The target was a portion of myotubularin-related protein 9, a catalytically inactive relative of the myotubularin lipid phosphatases. The site was a surface of beta strands and a short loop, and the binder was an antibody Fv.

Target sequence: MEFAELIKTPRVDGVVLHRPFLPTVEGTLCLTGHHLILSSRQDNTEELWLLHSNIDSIEKRFVGSLGSIIVKCKDLRVIQLDIPGMDECLNIASSIEVKASAPDLHHDP

Starting VH and VL sequences: VH: QVQLVQSGAEVKKPGASVKVSCKASGYTLIYNTISWVRQAPGQGLEWMGWIYAYYGLTNYAQKLQGRVTMTTDTSTSTAYMELRSLRSDDTAVYYCARSEGVGLEAFDLWGRGTLVTVSS VL: DIQMTQSPSSVSASVGDRVTITCRASQGISFLLAWYQQKPGKAPKLLIYAADILQSGVPSRFSGSGSGTDFTLTISSLQPEDFATYYCQQDYQVPYTFGGGTKVEIK

Modelled complex:
Amino acid sequence: MEFAELIKTPRVDGVVLHRPFLPTVEGTLCLTGHHLILSSRQDNTEELWLLHSNIDSIEKRFVGSLGSIIVKCKDLRVIQLDIPGMDECLNIASSIEVKASAPDLHHDP
Amino acid sequence: QVQLVQSGAEVKKPGASVKVSCKASGYTLIYNTISWVRQAPGQGLEWMGWIYAYYGLTNYAQKLQGRVTMTTDTSTSTAYMELRSLRSDDTAVYYCARSEGVGLEAFDLWGRGTLVTVSS
Amino acid sequence: DIQMTQSPSSVSASVGDRVTITCRASQGISFLLAWYQQKPGKAPKLLIYAADILQSGVPSRFSGSGSGTDFTLTISSLQPEDFATYYCQQDYQVPYTFGGGTKVEIK
Repeated sequence: MEFAELIKTPRVDGVVLHRPFLPTVEGTLCLTGHHLILSSRQDNTEELWLLHSNIDSIEKRFVGSLGSIIVKCKDLRVIQLDIPGMDECLNIASSIEVKASAPDLHHDP
Repeated sequence: QVQLVQSGAEVKKPGASVKVSCKASGYTLIYNTISWVRQAPGQGLEWMGWIYAYYGLTNYAQKLQGRVTMTTDTSTSTAYMELRSLRSDDTAVYYCARSEGVGLEAFDLWGRGTLVTVSS
Repeated sequence: DIQMTQSPSSVSASVGDRVTITCRASQGISFLLAWYQQKPGKAPKLLIYAADILQSGVPSRFSGSGSGTDFTLTISSLQPEDFATYYCQQDYQVPYTFGGGTKVEIK
């Protein structure tokens, strides 16, 4: 879709993912048109796949050189992405906000 | 079972230092922050700071800046908090705490606490 | 620093009562608020995080609500094991401050 192609798909290494009741995972974060994807460099680790449409809201936190994105999902899950570098964090957060707020073009009445 | 096991109680004189340990079992320390929170007798909770071993970062509450040092030894899965130039109002139970998957400082796992008494 | 003001400082209630504890932040903290229970001589225990998400293993009689500056912890039907002190805590920005606590006493 042409609107989705205007949103950069950033790729950032050294991202740490925190999920409730699951082990903390370090890997590479990518945004696609429909998903937030974290791929671990460890062979036996499953990738995270999160639909942008499942994101309710995000908050950003910066502590020193570390940026964190706290993602509250519509199904009441919360995840956290720790991202090295302020610019990288801001770019990813901006991309998530644009993609998560994009209207669902097949709205049911 | 994941646990944070803290070192035992300590009695110190004003001007001394104390170093409290916090050993994580079951999980590696490197990808999680460890926070330190203290509680004076009969009082509320005070966040002191955290350490993030993977990124090599610390952050300390400003009132403690210059007096506190937080370190980790990842080979033993142990975090340390050292508080220097002790005063009587540093008498408290010192907790280590971890957050997992919910904002860095929503603590879902706590040590049992280490009582540090500072008396003349 | 963000000041967290809890109300009331104590409450005396009977088993089965609905108990409501409020927490006000001195500035907006979005949804970044946690609730803890602490019993005498024990470490705090996380009850609620992200304002309204129940921690695993916490009974469903506990609930949280609010956003921005005003937050509420509710115990829908007080049980004998709920006698404790309750703290709110913001994790929006350092230093991550706690409220002054609310002591819940059983009549």

Numbering runs sequentially along each chain rather than by an antibody scheme. Binder residues are marked VH or VL, and unmarked residues belong to the target. Every structure and binding effect described here was computed, not measured.

At the start, VH covered V16, T24, V63, L66, Q80 and D82, while VL faced the charged residues E59, R61 and K72. Each design was compared with the parent sequence, meaning the best one up to that point.

## VH Y52S

VH Y52, in CDR-H2, hydrogen-bonded to H18 and D82 and rested against L66. Its replacement with serine improved predicted binding, and this design became the parent sequence.

The serine made no lasting target contact, but the surroundings adjusted: VH Y55 gained a hydrogen bond to D82, and the VH E100 backbone gained one to H18. Removing the bulky ring may have let the neighboring loops settle more favorably.

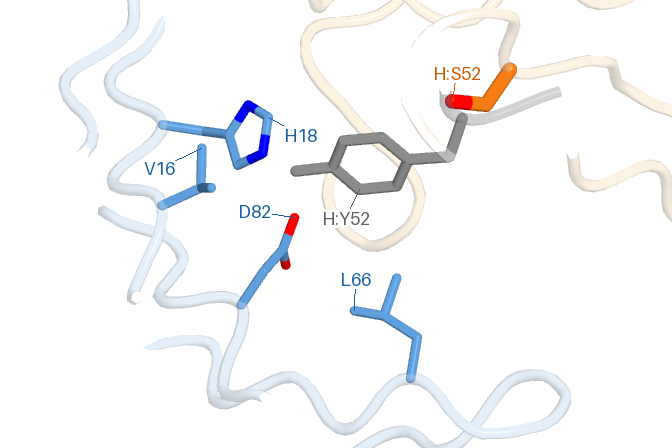
VH Y52S, with the old side chain gray, the new one orange, and target residues V16, H18, L66 and D82 blue. The close-ups each come from a single predicted structure, whose polar contacts are dashed; the text goes by what most predictions agree on, which may be fewer bonds.

## VH T33A/G103Y

VH T33, in CDR-H1, had no stable target contact, whereas VH G103, in CDR-H3, hydrogen-bonded to R61 and Q80 through its backbone. Replacing both worsened predicted binding greatly.

The complex could not be modelled reliably. A tyrosine may not have fitted where glycine brought the backbone so close, though neither replacement was tested alone.

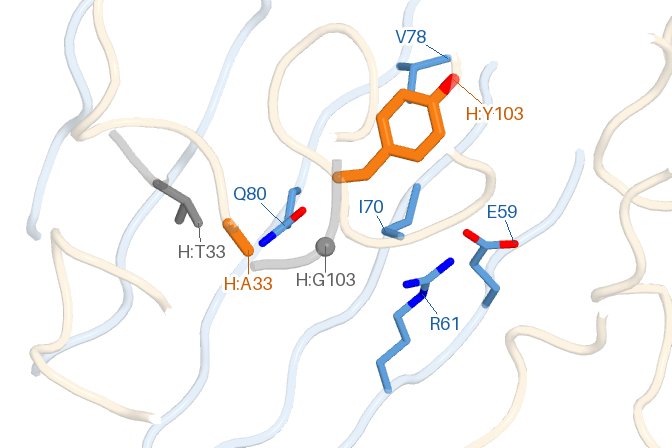
VH T33A/G103Y with target residues E59, R61, I70, V78 and Q80.

## VH V102P

VH V102, in CDR-H3, only grazed R61, L66, S68, Q80 and D82. With proline there, computed binding was essentially unaffected, and the parent sequence was kept.

Proline brushed L66, Q80 and D82. Probably neither small side chain reached far enough to contribute much.

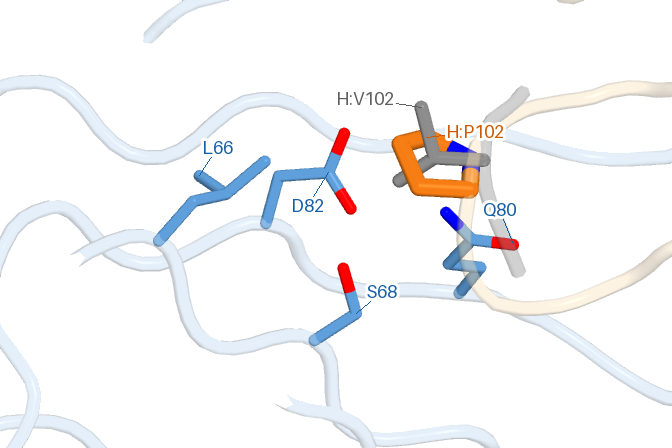
VH V102P with target residues L66, S68, Q80 and D82.

## VH D108N and VL F31V

VH D108, in CDR-H3, lay against F21, and VL F31, in CDR-L1, spanned S57, E59, I70 and K72. In the prediction, this pair of replacements appeared to compromise binding severely.

No trustworthy arrangement of the complex emerged. Valine was plausibly too short to cover the ring's patch, although the charge lost at VH 108 may also have mattered.

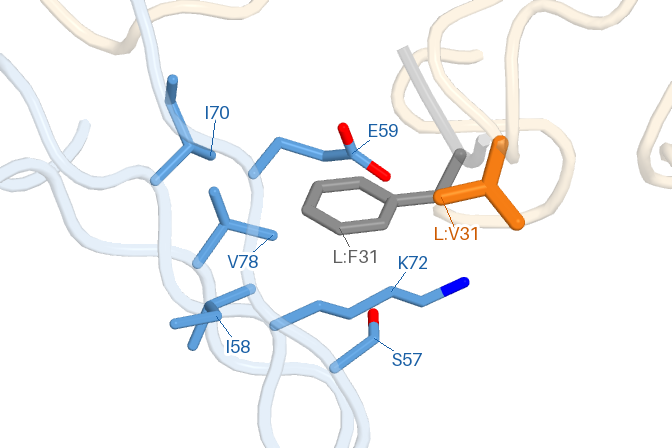
VL F31V with target residues S57, E59, I70 and K72.

## VH E100Y

VH E100, in CDR-H3, leaned on P20 and made a backbone hydrogen bond to H18. The tyrosine variant was predicted to bind the target about as well as the parent sequence, and was not carried forward.

Both contacts survived, suggesting that they did not need glutamate's charge.

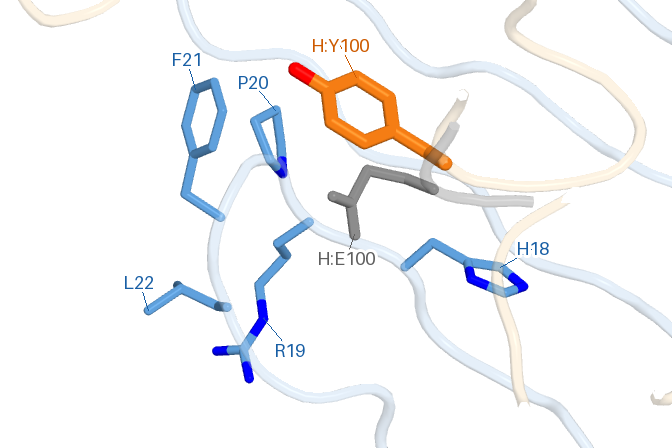
VH E100Y with target residues H18, R19, P20 and F21.

## VL Y92S/Y96S

In CDR-L3, VL Y92 lightly touched E59 and R61, and VL Y96 hydrogen-bonded to R61. When both became serine, modelled binding worsened.

VL S92 still skimmed R61, but VL S96 lost steady contact with the target. A salt bridge gained between VL D91 and R61 evidently did not compensate. Serine offered a hydroxyl, but probably lacked the reach to place it as tyrosine had.

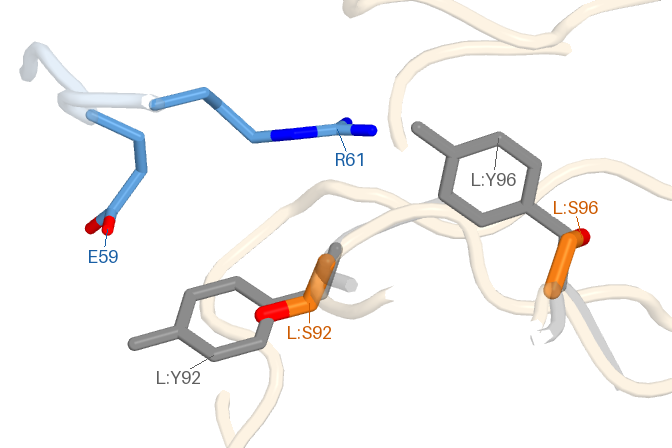
VL Y92S/Y96S with target residues E59 and R61.

## VH L104T and VL Q55I

The backbone of VH L104, in CDR-H3, hydrogen-bonded to Q80, while VL Q55, in CDR-L2, sat against F21. Together, the replacements lowered expected binding.

VL I55 kept the F21 contact, but VH T104 only brushed I70, V78 and Q80. Its bond to Q80 disappeared, as did the one from VH G103 to R61. Beta-branched threonine may have distorted this stretch of backbone, though its effect was not isolated.

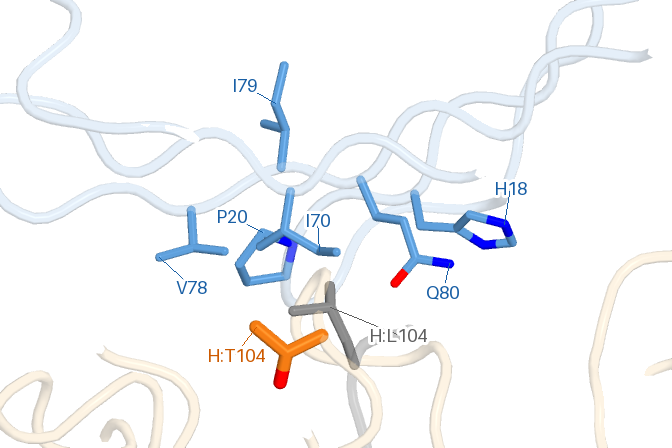
VH L104T with target residues I70, V78 and Q80.

## VL D52P

VL D52, in CDR-L2, formed a salt bridge with K72. With proline in its place, predicted binding suffered badly.

Proline made only faint contact with K72 and L76, and the VL A50 backbone also lost its hydrogen bond to K72. This single replacement likely did double damage, removing the lysine's charge partner and constraining the loop around it.

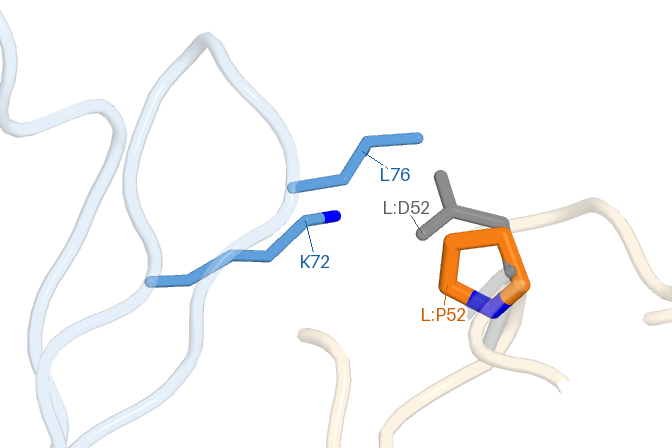
VL D52P with target residues K72 and L76.

## VH Y31R and VL Y49W/D91N

VH Y31, in CDR-H1, covered V16 and T24. The framework residue VL Y49 met P20 and V78, and the backbone of VL D91, in CDR-L3, hydrogen-bonded to R61. As computed, the three replacements appeared to compromise binding.

Both VL positions kept their contacts, but VH R31 scarcely reached T24, and VL I53 lost its packing against L76 and R77. Reduced packing in either area could have been responsible.

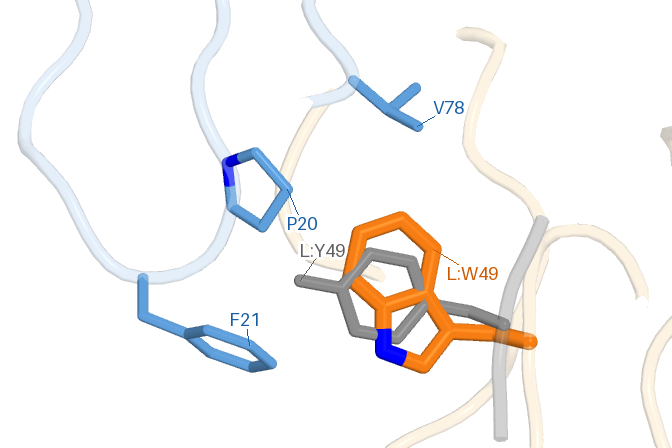
VL Y49W with target residues P20, F21 and V78.

## VH N59R and VL S30T

VH N59, in CDR-H2, had no persistent contact in the parent sequence, while VL S30, in CDR-L1, nestled against the target's E59 and hydrogen-bonded to it. The variant was predicted to bind far worse.

Its placement was too uncertain for contacts to explain why. Crowding by threonine's extra methyl group and poor accommodation of the long, charged arginine were both possible.

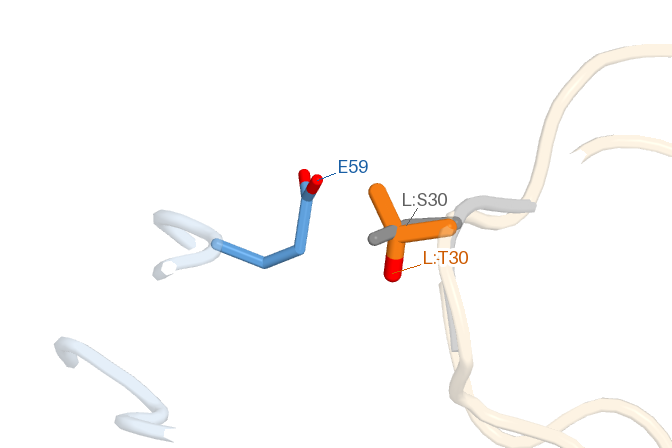
VL S30T with target residue E59, the variant overlaid on the parent sequence's pose.

## VH Y31N/G101N and VL Y96L

VH Y31 rested on V16 and T24, VH G101 in CDR-H3 grazed H18 and Q80, and VL Y96 hydrogen-bonded to R61. The computed consequence of replacing all three was weaker binding.

VH N31 hydrogen-bonded to T24, VH N101 brushed H18, and VL L96 had no steady partner. As with serine at VL 96, losing the R61 contact was a plausible but unisolated cause.

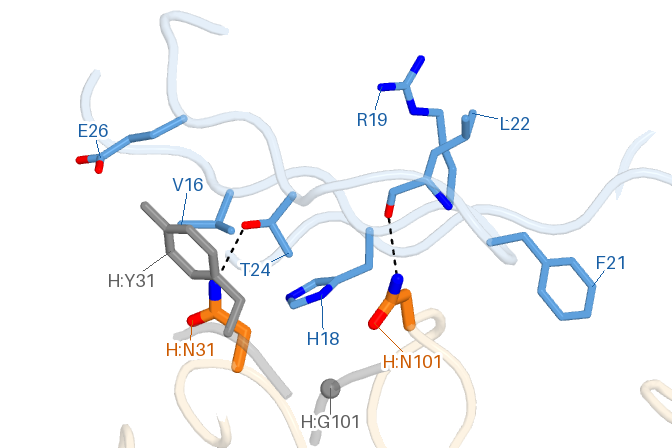
VH Y31N/G101N with target residues V16, H18, T24 and E26.

## VH Y31D/V102F/E105Q

VH Y31 lay on V16 and T24. In CDR-H3, VH V102 loosely touched the area around L66, and VH E105 just reached R61. These replacements improved predicted binding, and all three entered the parent sequence.

VH F102 packed against R61, V63, L66, G67 and S68, VH D31 hydrogen-bonded to T24, and VH Q105 stayed peripheral. The ring probably filled space that valine and proline had left open, although the gain could be assigned only to the trio.

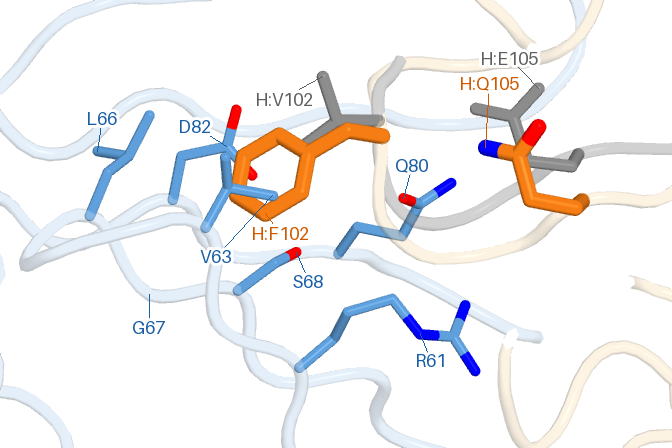
VH V102F/E105Q with target residues R61, V63, L66, G67 and S68.

## VH F102M/G103P and VL Y96D

VH F102 covered the patch around V63 and L66, the VH G103 backbone bonded to R61 and Q80, and VL Y96 now packed against R61. On replacing them, modelled binding suffered.

VH M102 gained a backbone bond to Q80 but packed only against V63. VH P103 pressed on R61, I70 and Q80 without glycine's hydrogen bonds, and VL D96 made no stable contact despite its complementary charge to R61. The lost rings and proline's missing backbone NH may all have contributed.

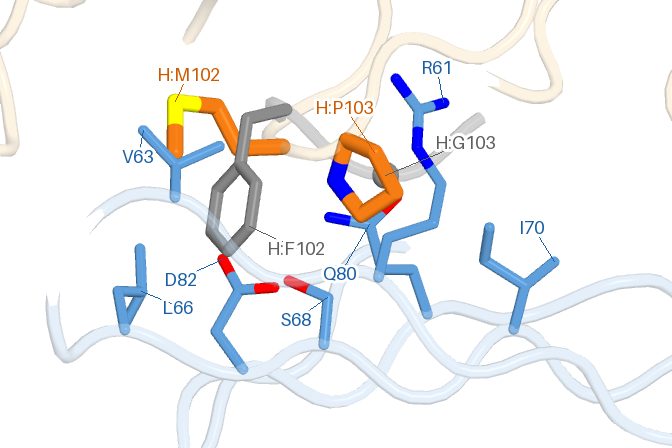
VH F102M/G103P with target residues R61, V63, L66, I70 and Q80.

## VH A53P/Y54R

In CDR-H2, VH A53 had no regular target contact, and VH Y54 leaned on V16. In the prediction, the pair appeared to boost binding, and it was carried forward.

VH R54 hydrogen-bonded to T24, VH P53 remained without a partner, and VH F102 stopped packing against R61. The new bond, a loop stiffened by proline, or both may have helped.

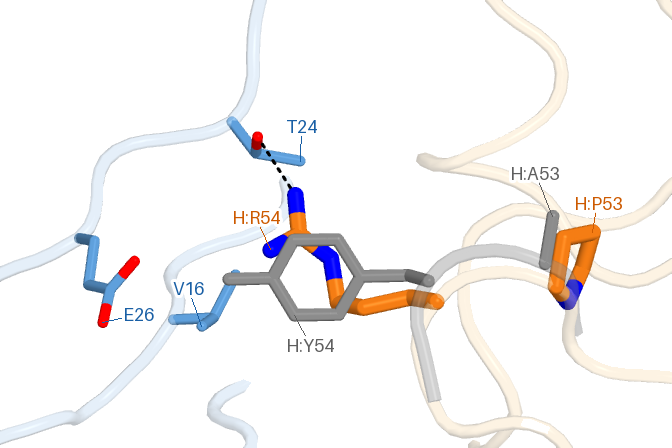
VH A53P/Y54R with target residues V16, T24 and E26.

## VH D31Y and VL S30H/Y92T

Each old residue made a hydrogen bond: VH D31 to T24, VL S30 to E59, and VL Y92, through its backbone, to R61. The variant was expected to bind the target worse, so the parent sequence stood.

VL H30 kept the E59 bond, but VL T92 hardly touched R61. VH Y31 covered V16 and T24 and bonded to E26. VH R54 traded its T24 bond for a salt bridge with E26, and VH Y55 let go of D82. The losses at R61, T24 and D82 perhaps outweighed the gains.

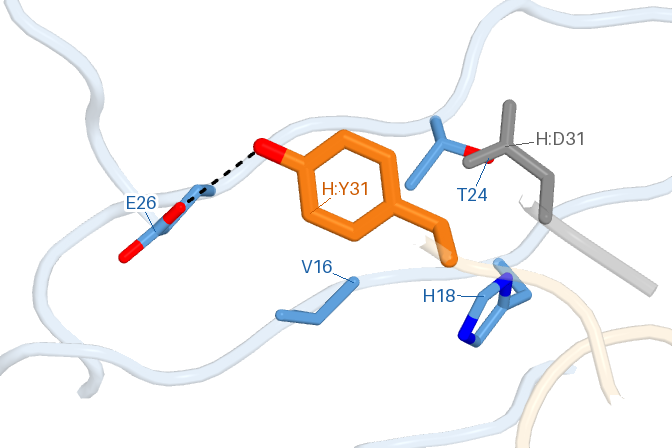
VH D31Y with target residues V16, H18, T24 and E26.

## What the predictions favored

The best design carried VH Y31D/Y52S/A53P/Y54R/V102F/E105Q with VL unchanged. Its interface was modelled with confidence, and it was predicted to bind far better than the starting design.

Final sequences: VH: QVQLVQSGAEVKKPGASVKVSCKASGYTLIDNTISWVRQAPGQGLEWMGWISPRYGLTNYAQKLQGRVTMTTDTSTSTAYMELRSLRSDDTAVYYCARSEGFGLQAFDLWGRGTLVTVSS VL: DIQMTQSPSSVSASVGDRVTITCRASQGISFLLAWYQQKPGKAPKLLIYAADILQSGVPSRFSGSGSGTDFTLTISSLQPEDFATYYCQQDYQVPYTFGGGTKVEIK

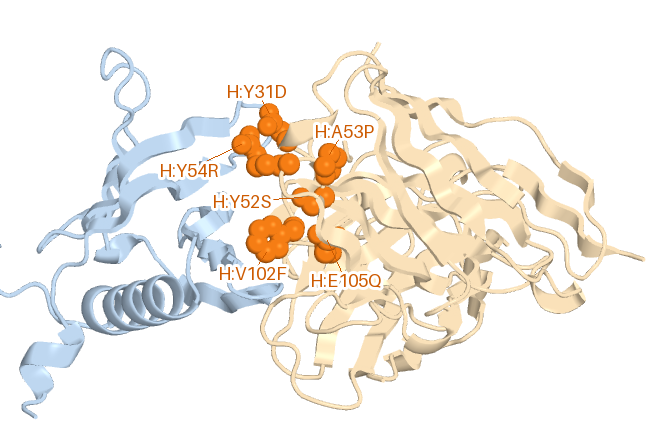
The whole final complex, with the target pale blue, the binder pale orange, and side chains that differ from the start as orange spheres.

In VL, the predictions favored keeping partners for the target's charged residues: acidic VL D52 for K72, small polar VL S30 and aromatic VL F31 for E59, and tyrosines at VL 92 and 96 for R61. Only VL D52 was tested alone, so the rest was less certain.

In VH, they favored an aromatic ring at VH 102 over V63 and L66, followed by glycine and leucine at VH 103 and 104 to hold the backbone against Q80. They also favored a small residue at VH 52 and, within combined replacements, aspartate at VH 31 and arginine at VH 54 bonding to T24.

The clearest thing to avoid was proline at VL 52, although proline was tolerated at VH 53 and in place of valine at VH 102. Designs that enlarged VH G103, shortened VH L104 or removed the VL rings beside E59 and R61 were also predicted to bind worse.